# Residue Replacements at the Interface of a Minibinder for a Colicin Immunity Protein

The target is a colicin immunity protein from Pseudomonadota, possibly one domain of it. Proteins of this family protect colicin-producing bacteria from their own toxin.

Target sequence: MSATLLDLAKSFIDGKISAPAFSDIYIDLWRMERDSGAIQNDEPHLSECLSSIFCAADMYCADDEAREEYEFNDVQLKNEILSIIDRCL

The binder is a 91-residue helical minibinder.

Starting design: SPREEAYAKALELAEKVKENPKAAKRFKKIALFALENFAPPSVKKLVEEARNNAEEAVKLMAEYVPLEHVEGMIGLMEKLVELLEEAKAKQ

Computed backbone of the complex, before any changes:
């Protein structure tokens, strides 16, 4: 069960953790749950949403000078994760 | 069919980033992520053959990854294209 991943994403949305911290922790935790087999137990819609959040976090770049125009800044990351969570219901 | 629509959309998006090597590499990374984590084990050889080809990786993702994940990955690819187009419009 991947409720922890969803709770982490919601904490970021609520401003409780920073974008750099969120992206690092989420990516690590997602990989741990994949490697343990926990992701296989997720309902398909949840599984899709959590993997989309992984890819969004991987598109984030904290460094304003190094960020490519197709990578997310803090605000863009938050908006994309809100969009993903919204379709999870 | 929904699979055919996803395939066509993925190819359309890949064409839009074709002339931007870094964006195409990001598409490849997204497609390989989906293939490696959610595609049937039977296509692992095909995935390895496509590892260095963004267009082929996207095609395989659209064909073999469970549809719900394909739709999510296409959504991220659409957002990437949107960001590129916004950046060009600011020129």
């Amino acid at each position: 069960m991947s409720a922890t991943l969803l709770d982490l994403a919601k904490s970021f949305i609520d401003g409780k953790i920073s974008a750099p911290a969120f992206s690092d922790i989420y990516i690590d935790l997602w990989r741990m749950e994949r490697d343990s087999g926990a992701i296989q137990n997720d309902e398909p819609h949840l599984s899709e949403c959590l993997s989309s959040i992984f890819c969004a976090a991987d598109m984030y770049c904290a460094d304003d000078e190094a960020r490519e125009e197709y990578e997310f800044n803090d605000v863009q990351l938050k908006n994309e994760i809100l969009s993903i969570i919204d379709r999870c219901l | 069919s929904p699979r055919e629509e996803a395939y066509a959309k993925a190819l359309e998006l890949a064409e839009k980033v074709k002339e931007n090597p870094k964006a195409a590499k990001r598409f490849k990374k997204i497609a390989l992520f989906a293939l490696e984590n959610f595609a049937p084990p039977s296509v692992k050889k095909l995935v390895e053959e496509a590892r260095n080809n963004a267009e082929e990786a996207v095609k395989l993702m659209a064909e073999y990854v469970p549809l719900e994940h394909v739709e999510g990955m296409i959504g991220l690819m659409e957002k990437l294209v949107e960001l590129l187009e916004e950046a060009k419009a600011k020129q």

In the starting design, two binder helices face the target. On helix 2, the binder's Phe33 and Phe38 lie against target Trp30 and Ser51, and Asn37 hydrogen-bonds to target Arg34. Further along, the binder's Lys22, Arg26 and Lys29 form salt bridges with acidic target residues: Glu68 for Lys22, Asp58 and Glu71 for Arg26, and Asp58 for Lys29. On helix 5, the binder's Glu68 and His69 sit by target Glu48, Met73 and Leu76 cover a patch around target Cys55, and Leu80, Leu83 and Leu84 surround target Tyr70, which lies in a loop.

All structures and binding outcomes described here are computed; none is measured. Each mutant is compared with the template, the best design so far.

## 1. Phenylalanine 38 to tryptophan

For phenylalanine 38 to tryptophan on helix 2, binding to the target is predicted to be much lower. In the template, the binder's Phe38 rests against target Trp30 and Ser51. The model cannot place the mutant reliably on the target, so no new contacts can be read. A plausible reason is size: tryptophan is bulkier than phenylalanine and may not fit the same space. The template is unchanged.

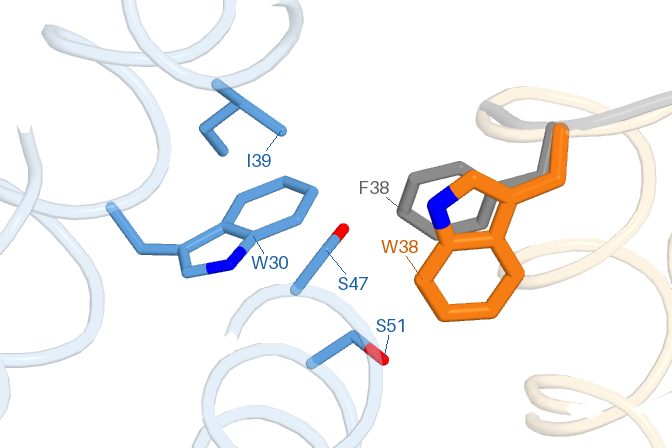
Phenylalanine 38 to tryptophan, laid onto the earlier design's pose, with the old side chain in gray, the new one in orange and target residues Trp30, Ile39, Ser47 and Ser51 in blue. Only one of the repeated predictions is pictured each time, with dashes for its possible hydrogen bonds; only those that persist from model to model count as bonds in the text.

## 2. Lysine 29 to tyrosine

With lysine 29 to tyrosine as the replacement, the mutant is probably a far looser binder than the template. The binder's Lys29, on helix 2, forms a salt bridge with target Asp58. Tyrosine carries no positive charge and cannot keep that pairing, which probably contributes to the loss. The mutant has no trustworthy modelled position, so what tyrosine does instead remains unknown. The template stays as it is.

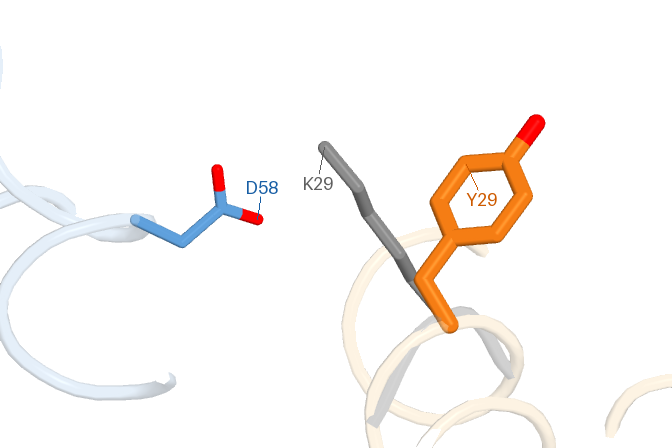
Lysine 29 to tyrosine, laid onto the earlier design's pose, with target residue Asp58.

## 3. Alanine 10 to leucine and leucine 83 to arginine

It is through two replacements, alanine 10 to leucine and leucine 83 to arginine, that the binder is modified, and its affinity for the target is predicted to rise. Residue 10, on helix 1, has no steady contact with the target before or after. On helix 5, the binder's Leu83 lies against target Tyr70 and Phe72. Arg83 keeps both neighbors and adds hydrogen bonds to the backbone of target Glu69 and Glu71 and to the side chain of target Gln76. Elsewhere, the binder's Arg26 loses its salt bridge with target Glu71.

Arginine's polar, charged end may suit this acidic loop better than leucine does, but the two replacements arrive together and the gain cannot be divided between them. This mutant becomes the template.

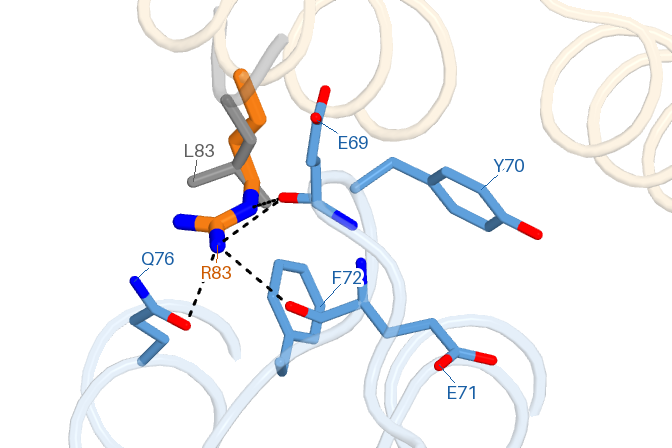
Leucine 83 to arginine, with target residues Glu69, Tyr70, Glu71, Phe72 and Gln76.

## 4. Arginine 26 to lysine and leucine 84 to methionine

For arginine 26 to lysine combined with leucine 84 to methionine, binding to the target is predicted to be lower. On helix 2, the binder's Arg26 holds target Asp58 through a salt bridge and a hydrogen bond to its backbone, and also lies against target Met59 and Tyr70. Lys26 keeps the salt bridge, the hydrogen bond and the contact with Tyr70, but no longer touches Met59. On helix 5, Leu84 covers target Tyr70, whereas Met84 only grazes target Glu69. The binder's Arg83 gains a hydrogen bond to the backbone of Tyr70.

The lost nonpolar contact is a likely factor, though neither replacement is tested alone here. The template is retained.

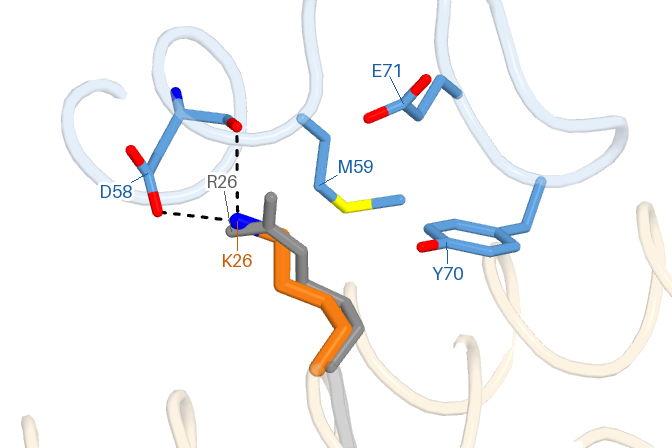
Arginine 26 to lysine, with target residues Asp58, Met59, Tyr70 and Glu71.

## 5. Phenylalanine 38 to serine and alanine 87 to valine

With phenylalanine 38 to serine and alanine 87 to valine introduced together, the mutant is probably far looser than the template. The binder's Phe38 again begins against target Trp30 and Ser51, while Ala87, near the end of helix 5, touches target Glu69. The mutant cannot be placed with confidence, so neither new side chain has contacts to report. Serine is small and polar and cannot replace the aromatic surface beside target Trp30, which may explain part of the drop; the share due to valine is unknown. The template carries on unaltered.

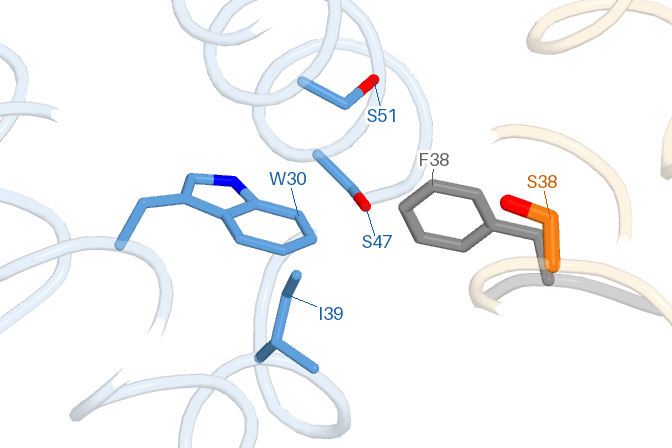
Phenylalanine 38 to serine, laid onto the earlier design's pose, with target residues Trp30, Ile39, Ser47 and Ser51.

## 6. Leucine 76 to isoleucine

It is through leucine 76 to isoleucine that the binder is modified, and its affinity for the target is predicted to rise. The binder's Leu76, in the middle of helix 5, lies against target Cys55, Ala56, Met59 and Phe72. Ile76 keeps only the contact with Cys55.

The contacts do not explain this result, since the favored side chain touches less of the target. Both residues are nonpolar and equal in size, so the difference is one of shape, and its effect is not visible here. The isoleucine is carried forward in the new template.

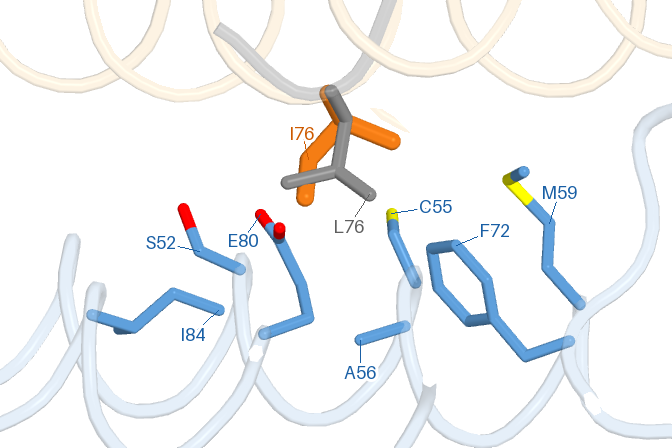
Leucine 76 to isoleucine, with target residues Ser52, Cys55, Ala56, Met59, Phe72, Glu80 and Ile84.

## 7. Methionine 73 to phenylalanine

For methionine 73 to phenylalanine, binding to the target is predicted to be much lower. The binder's Met73, on helix 5, nestles against target Ser51, Ser52 and Cys55. Phe73 still meets Ser51 and Cys55 but loses Ser52. On the neighboring helix, the binder's Phe33 loses its own contact with target Ser51, while Arg26 regains a salt bridge with target Glu71.

The regained pairing evidently does not compensate. Phenylalanine is more rigid than methionine, and may adapt less well to this spot. The template remains in place.

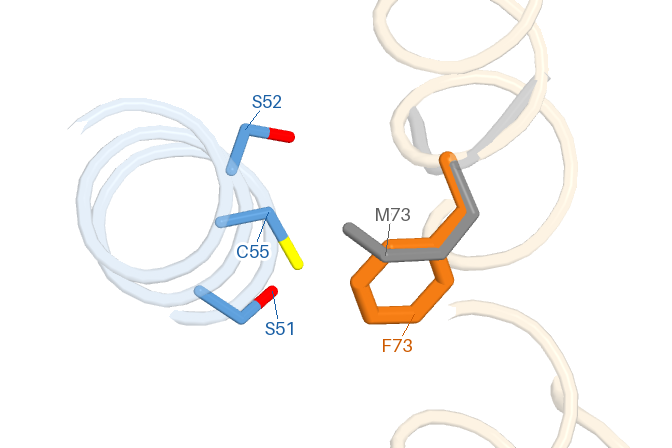
Methionine 73 to phenylalanine, with target residues Ser51, Ser52 and Cys55.

## 8. Arginine 26 to serine

With arginine 26 to serine, the mutant is probably a far looser binder than the template. The binder's Arg26 combines a salt bridge with target Asp58, a hydrogen bond to that residue's backbone, and contact with target Met59 and Tyr70. Serine is short and uncharged, so it cannot form the salt bridge and offers little surface to the other two residues, which probably accounts for much of the drop. The model gives the mutant no dependable position. Arginine 26 stays in the template.

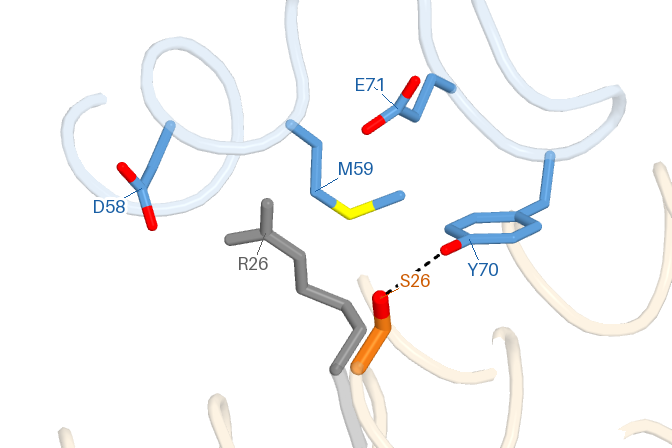
Arginine 26 to serine, with target residues Asp58, Met59, Tyr70 and Glu71.

## 9. Phenylalanine 33 to methionine

It is through phenylalanine 33 to methionine that the binder is modified, and its affinity for the target is predicted to fall sharply. The binder's Phe33, on helix 2, touches target Trp30, Ser51, Phe54 and Cys55, two of them aromatic. Methionine is nonpolar too, but it lacks the aromatic ring, which may matter beside Trp30 and Phe54. No reliable arrangement emerges for the mutant, so its contacts cannot be compared. The template does not change.

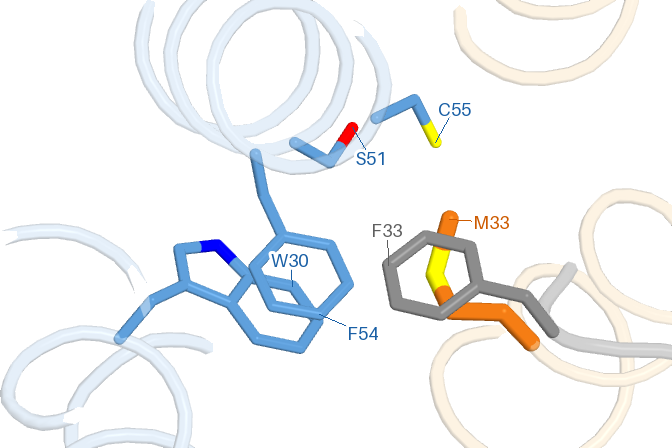
Phenylalanine 33 to methionine, with target residues Trp30, Ser51, Phe54 and Cys55.

## 10. Arginine 26 to serine and histidine 69 to arginine

For arginine 26 to serine together with histidine 69 to arginine, binding to the target is predicted to be much lower. The binder's Arg26 has the role at target Asp58 described above. His69, on helix 5, hydrogen-bonds to target Ser47 and to the backbone of target Glu48, and lies against both residues. The mutant's position is too uncertain to show what Arg69 does.

Losing the charge at position 26 may be explanation enough, because serine there gives a similarly large predicted drop by itself. The effect of arginine at position 69 therefore stays open. The template is kept.

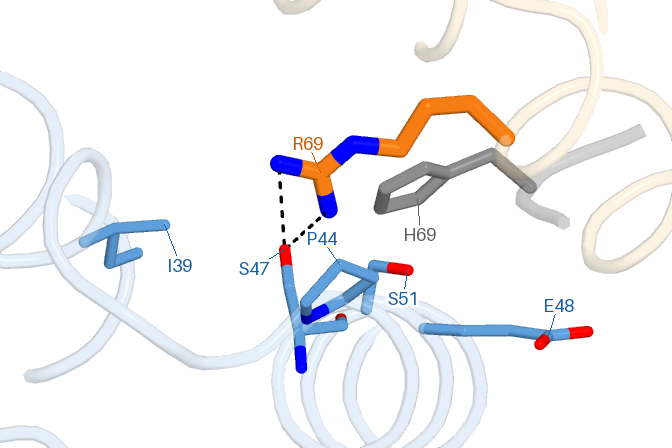
Histidine 69 to arginine, with target residues Ile39, Pro44, Ser47, Glu48 and Ser51.

## 11. Phenylalanine 33 to tryptophan and arginine 83 to valine

With phenylalanine 33 to tryptophan and arginine 83 to valine, the mutant is probably far looser than the template. The binder's Phe33 starts among target Trp30, Ser51, Phe54 and Cys55. Arg83 starts with hydrogen bonds to target Gln76 and to the backbone of Glu69 and Glu71, beside target Tyr70 and Phe72. Neither new side chain can be located with confidence.

Tryptophan may be too large for its site, and valine cannot make arginine's side-chain hydrogen bonds, but the pair does not show which matters more. The template stands.

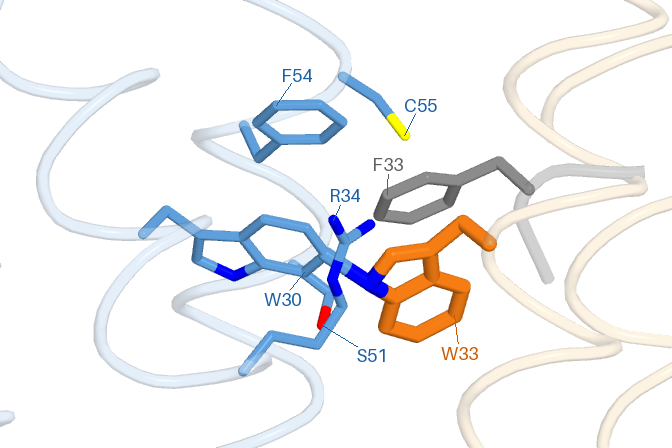
Phenylalanine 33 to tryptophan, with target residues Trp30, Arg34, Ser51, Phe54 and Cys55.

## 12. Arginine 83 to leucine

It is through arginine 83 to leucine that the binder is modified, and its affinity for the target is predicted to drop by a wide margin. This restores the starting residue at position 83 while leaving the rest of the template intact. Leu83 still covers target Tyr70 and Phe72, but the hydrogen bonds to target Gln76 and to the backbone of Glu69 and Glu71 disappear. The binder's Arg26 regains its salt bridge with target Glu71.

In this template, the polar contacts of arginine appear to be worth more than that regained salt bridge. Arginine 83 is retained.

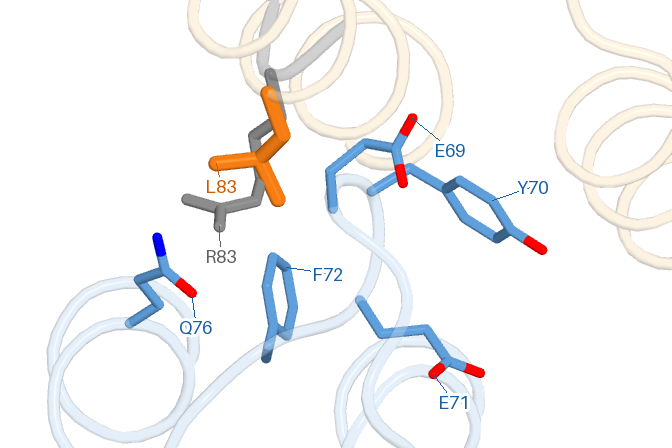
Arginine 83 to leucine, with target residues Glu69, Tyr70, Glu71, Phe72 and Gln76.

## 13. Glutamate 68 to leucine

For glutamate 68 to leucine, binding to the target is predicted to be higher. The binder's Glu68, at the start of the helix 5 contact surface, hydrogen-bonds to target His45 and lies against His45 and Glu48. Leu68 gives up the hydrogen bond, keeps both neighbors and adds target Pro44.

Glutamate places a negative charge close to target Glu48, also negative; removing that likely repulsion is a reasonable explanation. The leucine enters the template.

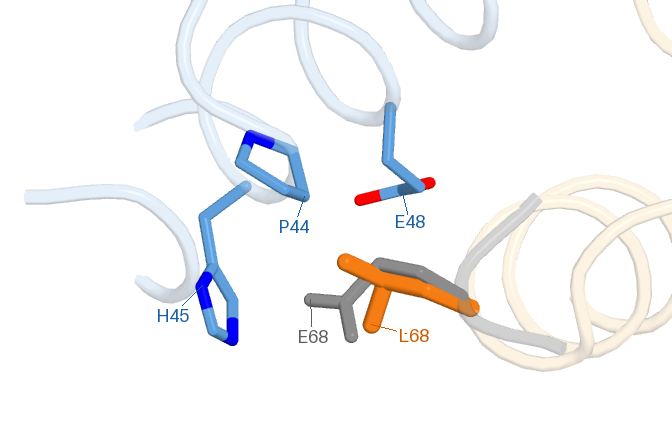
Glutamate 68 to leucine, with target residues Pro44, His45 and Glu48.

## 14. Phenylalanine 33 to methionine

With phenylalanine 33 to methionine tried again, now beside Leu68, the mutant is probably looser than the template. This time the model does place the side chain: Met33 touches target Trp30 but loses Ser51, Phe54 and Cys55. Nearby, the binder's Asn37 exchanges its hydrogen bond with target Arg34 for simple contact, and both Asn37 and Phe38 move off Trp30.

Methionine seems a poor substitute for the aromatic ring here, as in the earlier template, although the predicted penalty is smaller. Phenylalanine 33 remains.

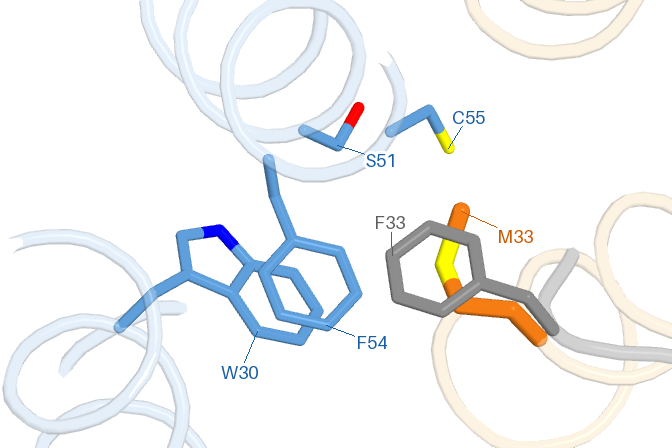
Phenylalanine 33 to methionine in the later template, with target residues Trp30, Ser51, Phe54 and Cys55.

## 15. Leucine 80 to tyrosine and alanine 87 to leucine

It is through leucine 80 to tyrosine and alanine 87 to leucine that the binder is modified, and its affinity for the target is predicted to fall steeply. On helix 5, the binder's Leu80 lies against target Met59 and Tyr70, and Ala87 against target Glu69. The mutant has no dependable placement. Both new side chains are larger than the old ones, so crowding is possible, but the two effects cannot be separated. The template is unaltered.

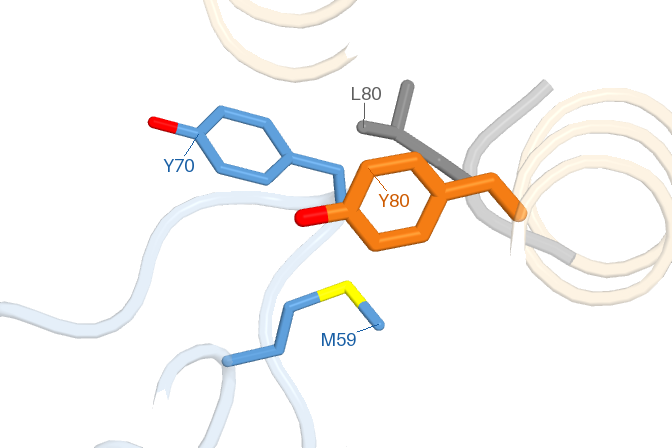
Leucine 80 to tyrosine, with target residues Met59 and Tyr70.

## 16. Arginine 83 to leucine

For arginine 83 to leucine, repeated now that Leu68 is present, binding to the target is predicted to be about steady. The binder's Leu83 again keeps target Tyr70 and Phe72 and loses the hydrogen bonds to Gln76 and to the loop backbone. The binder's Lys22 also loses its backbone hydrogen bond to Tyr70, while Arg26 regains the salt bridge with target Glu71.

That salt bridge may offset part of the loss, but it also returns in the earlier test, where the predicted drop is large. The contacts do not explain why the two outcomes differ. With no clear gain, the template keeps arginine.

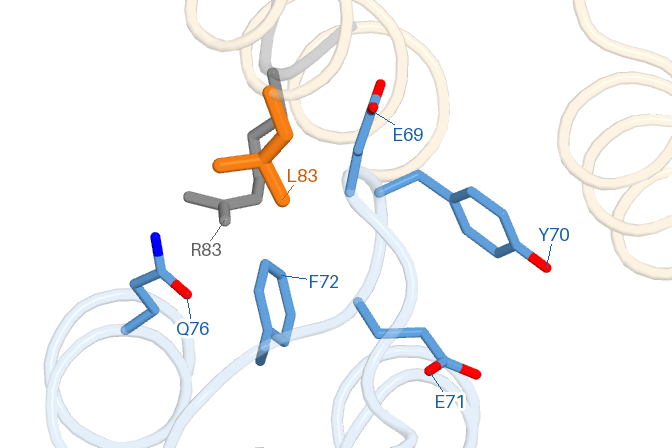
Arginine 83 to leucine in the later template, with target residues Glu69, Tyr70, Glu71, Phe72 and Gln76.

## 17. Lysine 79 to asparagine

With lysine 79 to asparagine, the mutant is probably indistinguishable from the template. The binder's Lys79, on helix 5, lies against target Phe72; the shorter Asn79 makes only slight contact with target Phe72 and Glu80. The binder's Leu80 also loses target Met59, and Arg83 loses its hydrogen bonds to the backbone of Glu69 and Glu71.

Such losses might be expected to cost something, so the contacts do not account for the even prediction. Lysine 79 stays in the template.

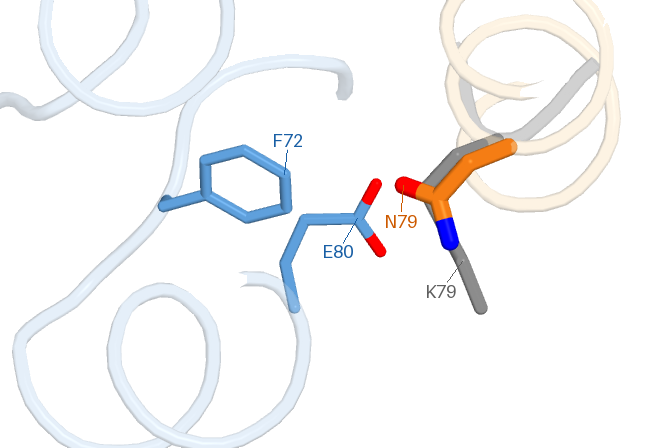
Lysine 79 to asparagine, with target residues Phe72 and Glu80.

## 18. Lysine 22 to tyrosine

It is through lysine 22 to tyrosine that the binder is modified, and its affinity for the target is predicted to fall greatly. The binder's Lys22, on helix 2, forms a salt bridge with target Glu68, makes a backbone hydrogen bond to target Tyr70 and lies against both. Tyr22 still touches both residues, but the salt bridge and the hydrogen bond are gone. The binder's His69 also loses its hydrogen bond to the backbone of target Glu48.

Tyrosine's lack of positive charge beside Glu68 is the likeliest reason. The template stands.

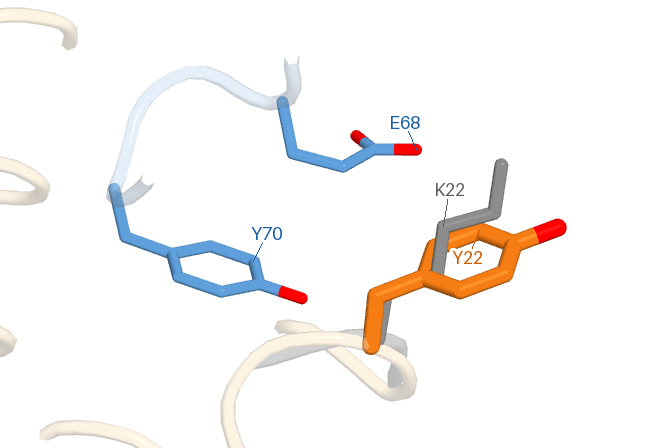
Lysine 22 to tyrosine, with target residues Glu68 and Tyr70.

## The best design

The best design overall is the template that emerges from the glutamate 68 to leucine replacement.

Final design: SPREEAYAKLLELAEKVKENPKAAKRFKKIALFALENFAPPSVKKLVEEARNNAEEAVKLMAEYVPLLHVEGMIGIMEKLVERLEEAKAKQ

It differs from the starting design by leucine 10, leucine 68, isoleucine 76 and arginine 83, and its binding is predicted to be far stronger.

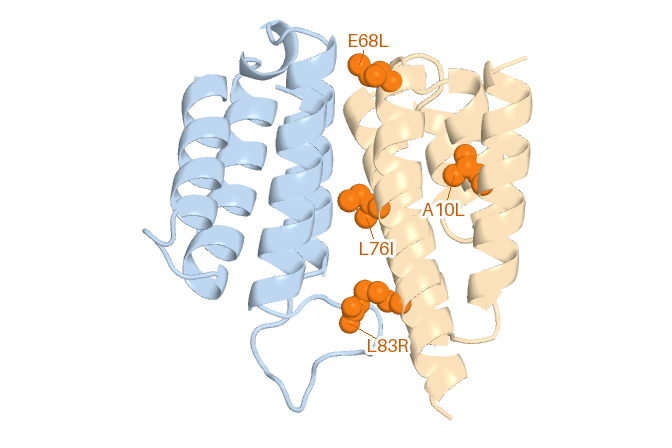
The whole final complex, with the target in pale blue, the binder in pale orange and the side chains that differ from the start as orange spheres.

## What this target wants from a binder

The predictions favor a binder that meets this target with two helices, one supplying positive charge and aromatic rings, the other a mostly nonpolar face.

On helix 2, positions 22, 26 and 29 call for positive side chains opposite target Glu68 and Asp58. Uncharged replacements at each give large predicted losses. At position 26 arginine is the safest choice; lysine keeps the charge but appears only in a pair that is predicted to bind less well. Positions 33 and 38 favor phenylalanine near target Trp30. Methionine at 33 is predicted to be worse in two templates, and tryptophan at 38 is predicted to be much worse on its own. Tryptophan at 33 and serine at 38 also accompany large predicted losses, but each comes with a second replacement.

On helix 5, position 68 favors a nonpolar leucine over a glutamate facing target Glu48. Position 73 favors methionine over phenylalanine, and position 76 isoleucine over leucine, though the contacts do not show why isoleucine is preferred. Position 83 is less settled: arginine is strongly preferred to leucine in one template and about equal to it in another. Position 79 tolerates asparagine as well as lysine.

Some positions remain open. Leucine 80, leucine 84, alanine 87 and histidine 69 are altered only alongside other replacements, so keeping them is cautious rather than proven. The contribution of leucine 10, which has no steady contact with the target, is likewise unresolved.

The predictions advise against removing positive charge near target Asp58 and Glu68, placing negative charge near target Glu48, and altering the phenylalanines around target Trp30. They also caution against judging a replacement by its number of contacts alone: isoleucine 76 touches less of the target than leucine when introduced, yet is predicted to bind better.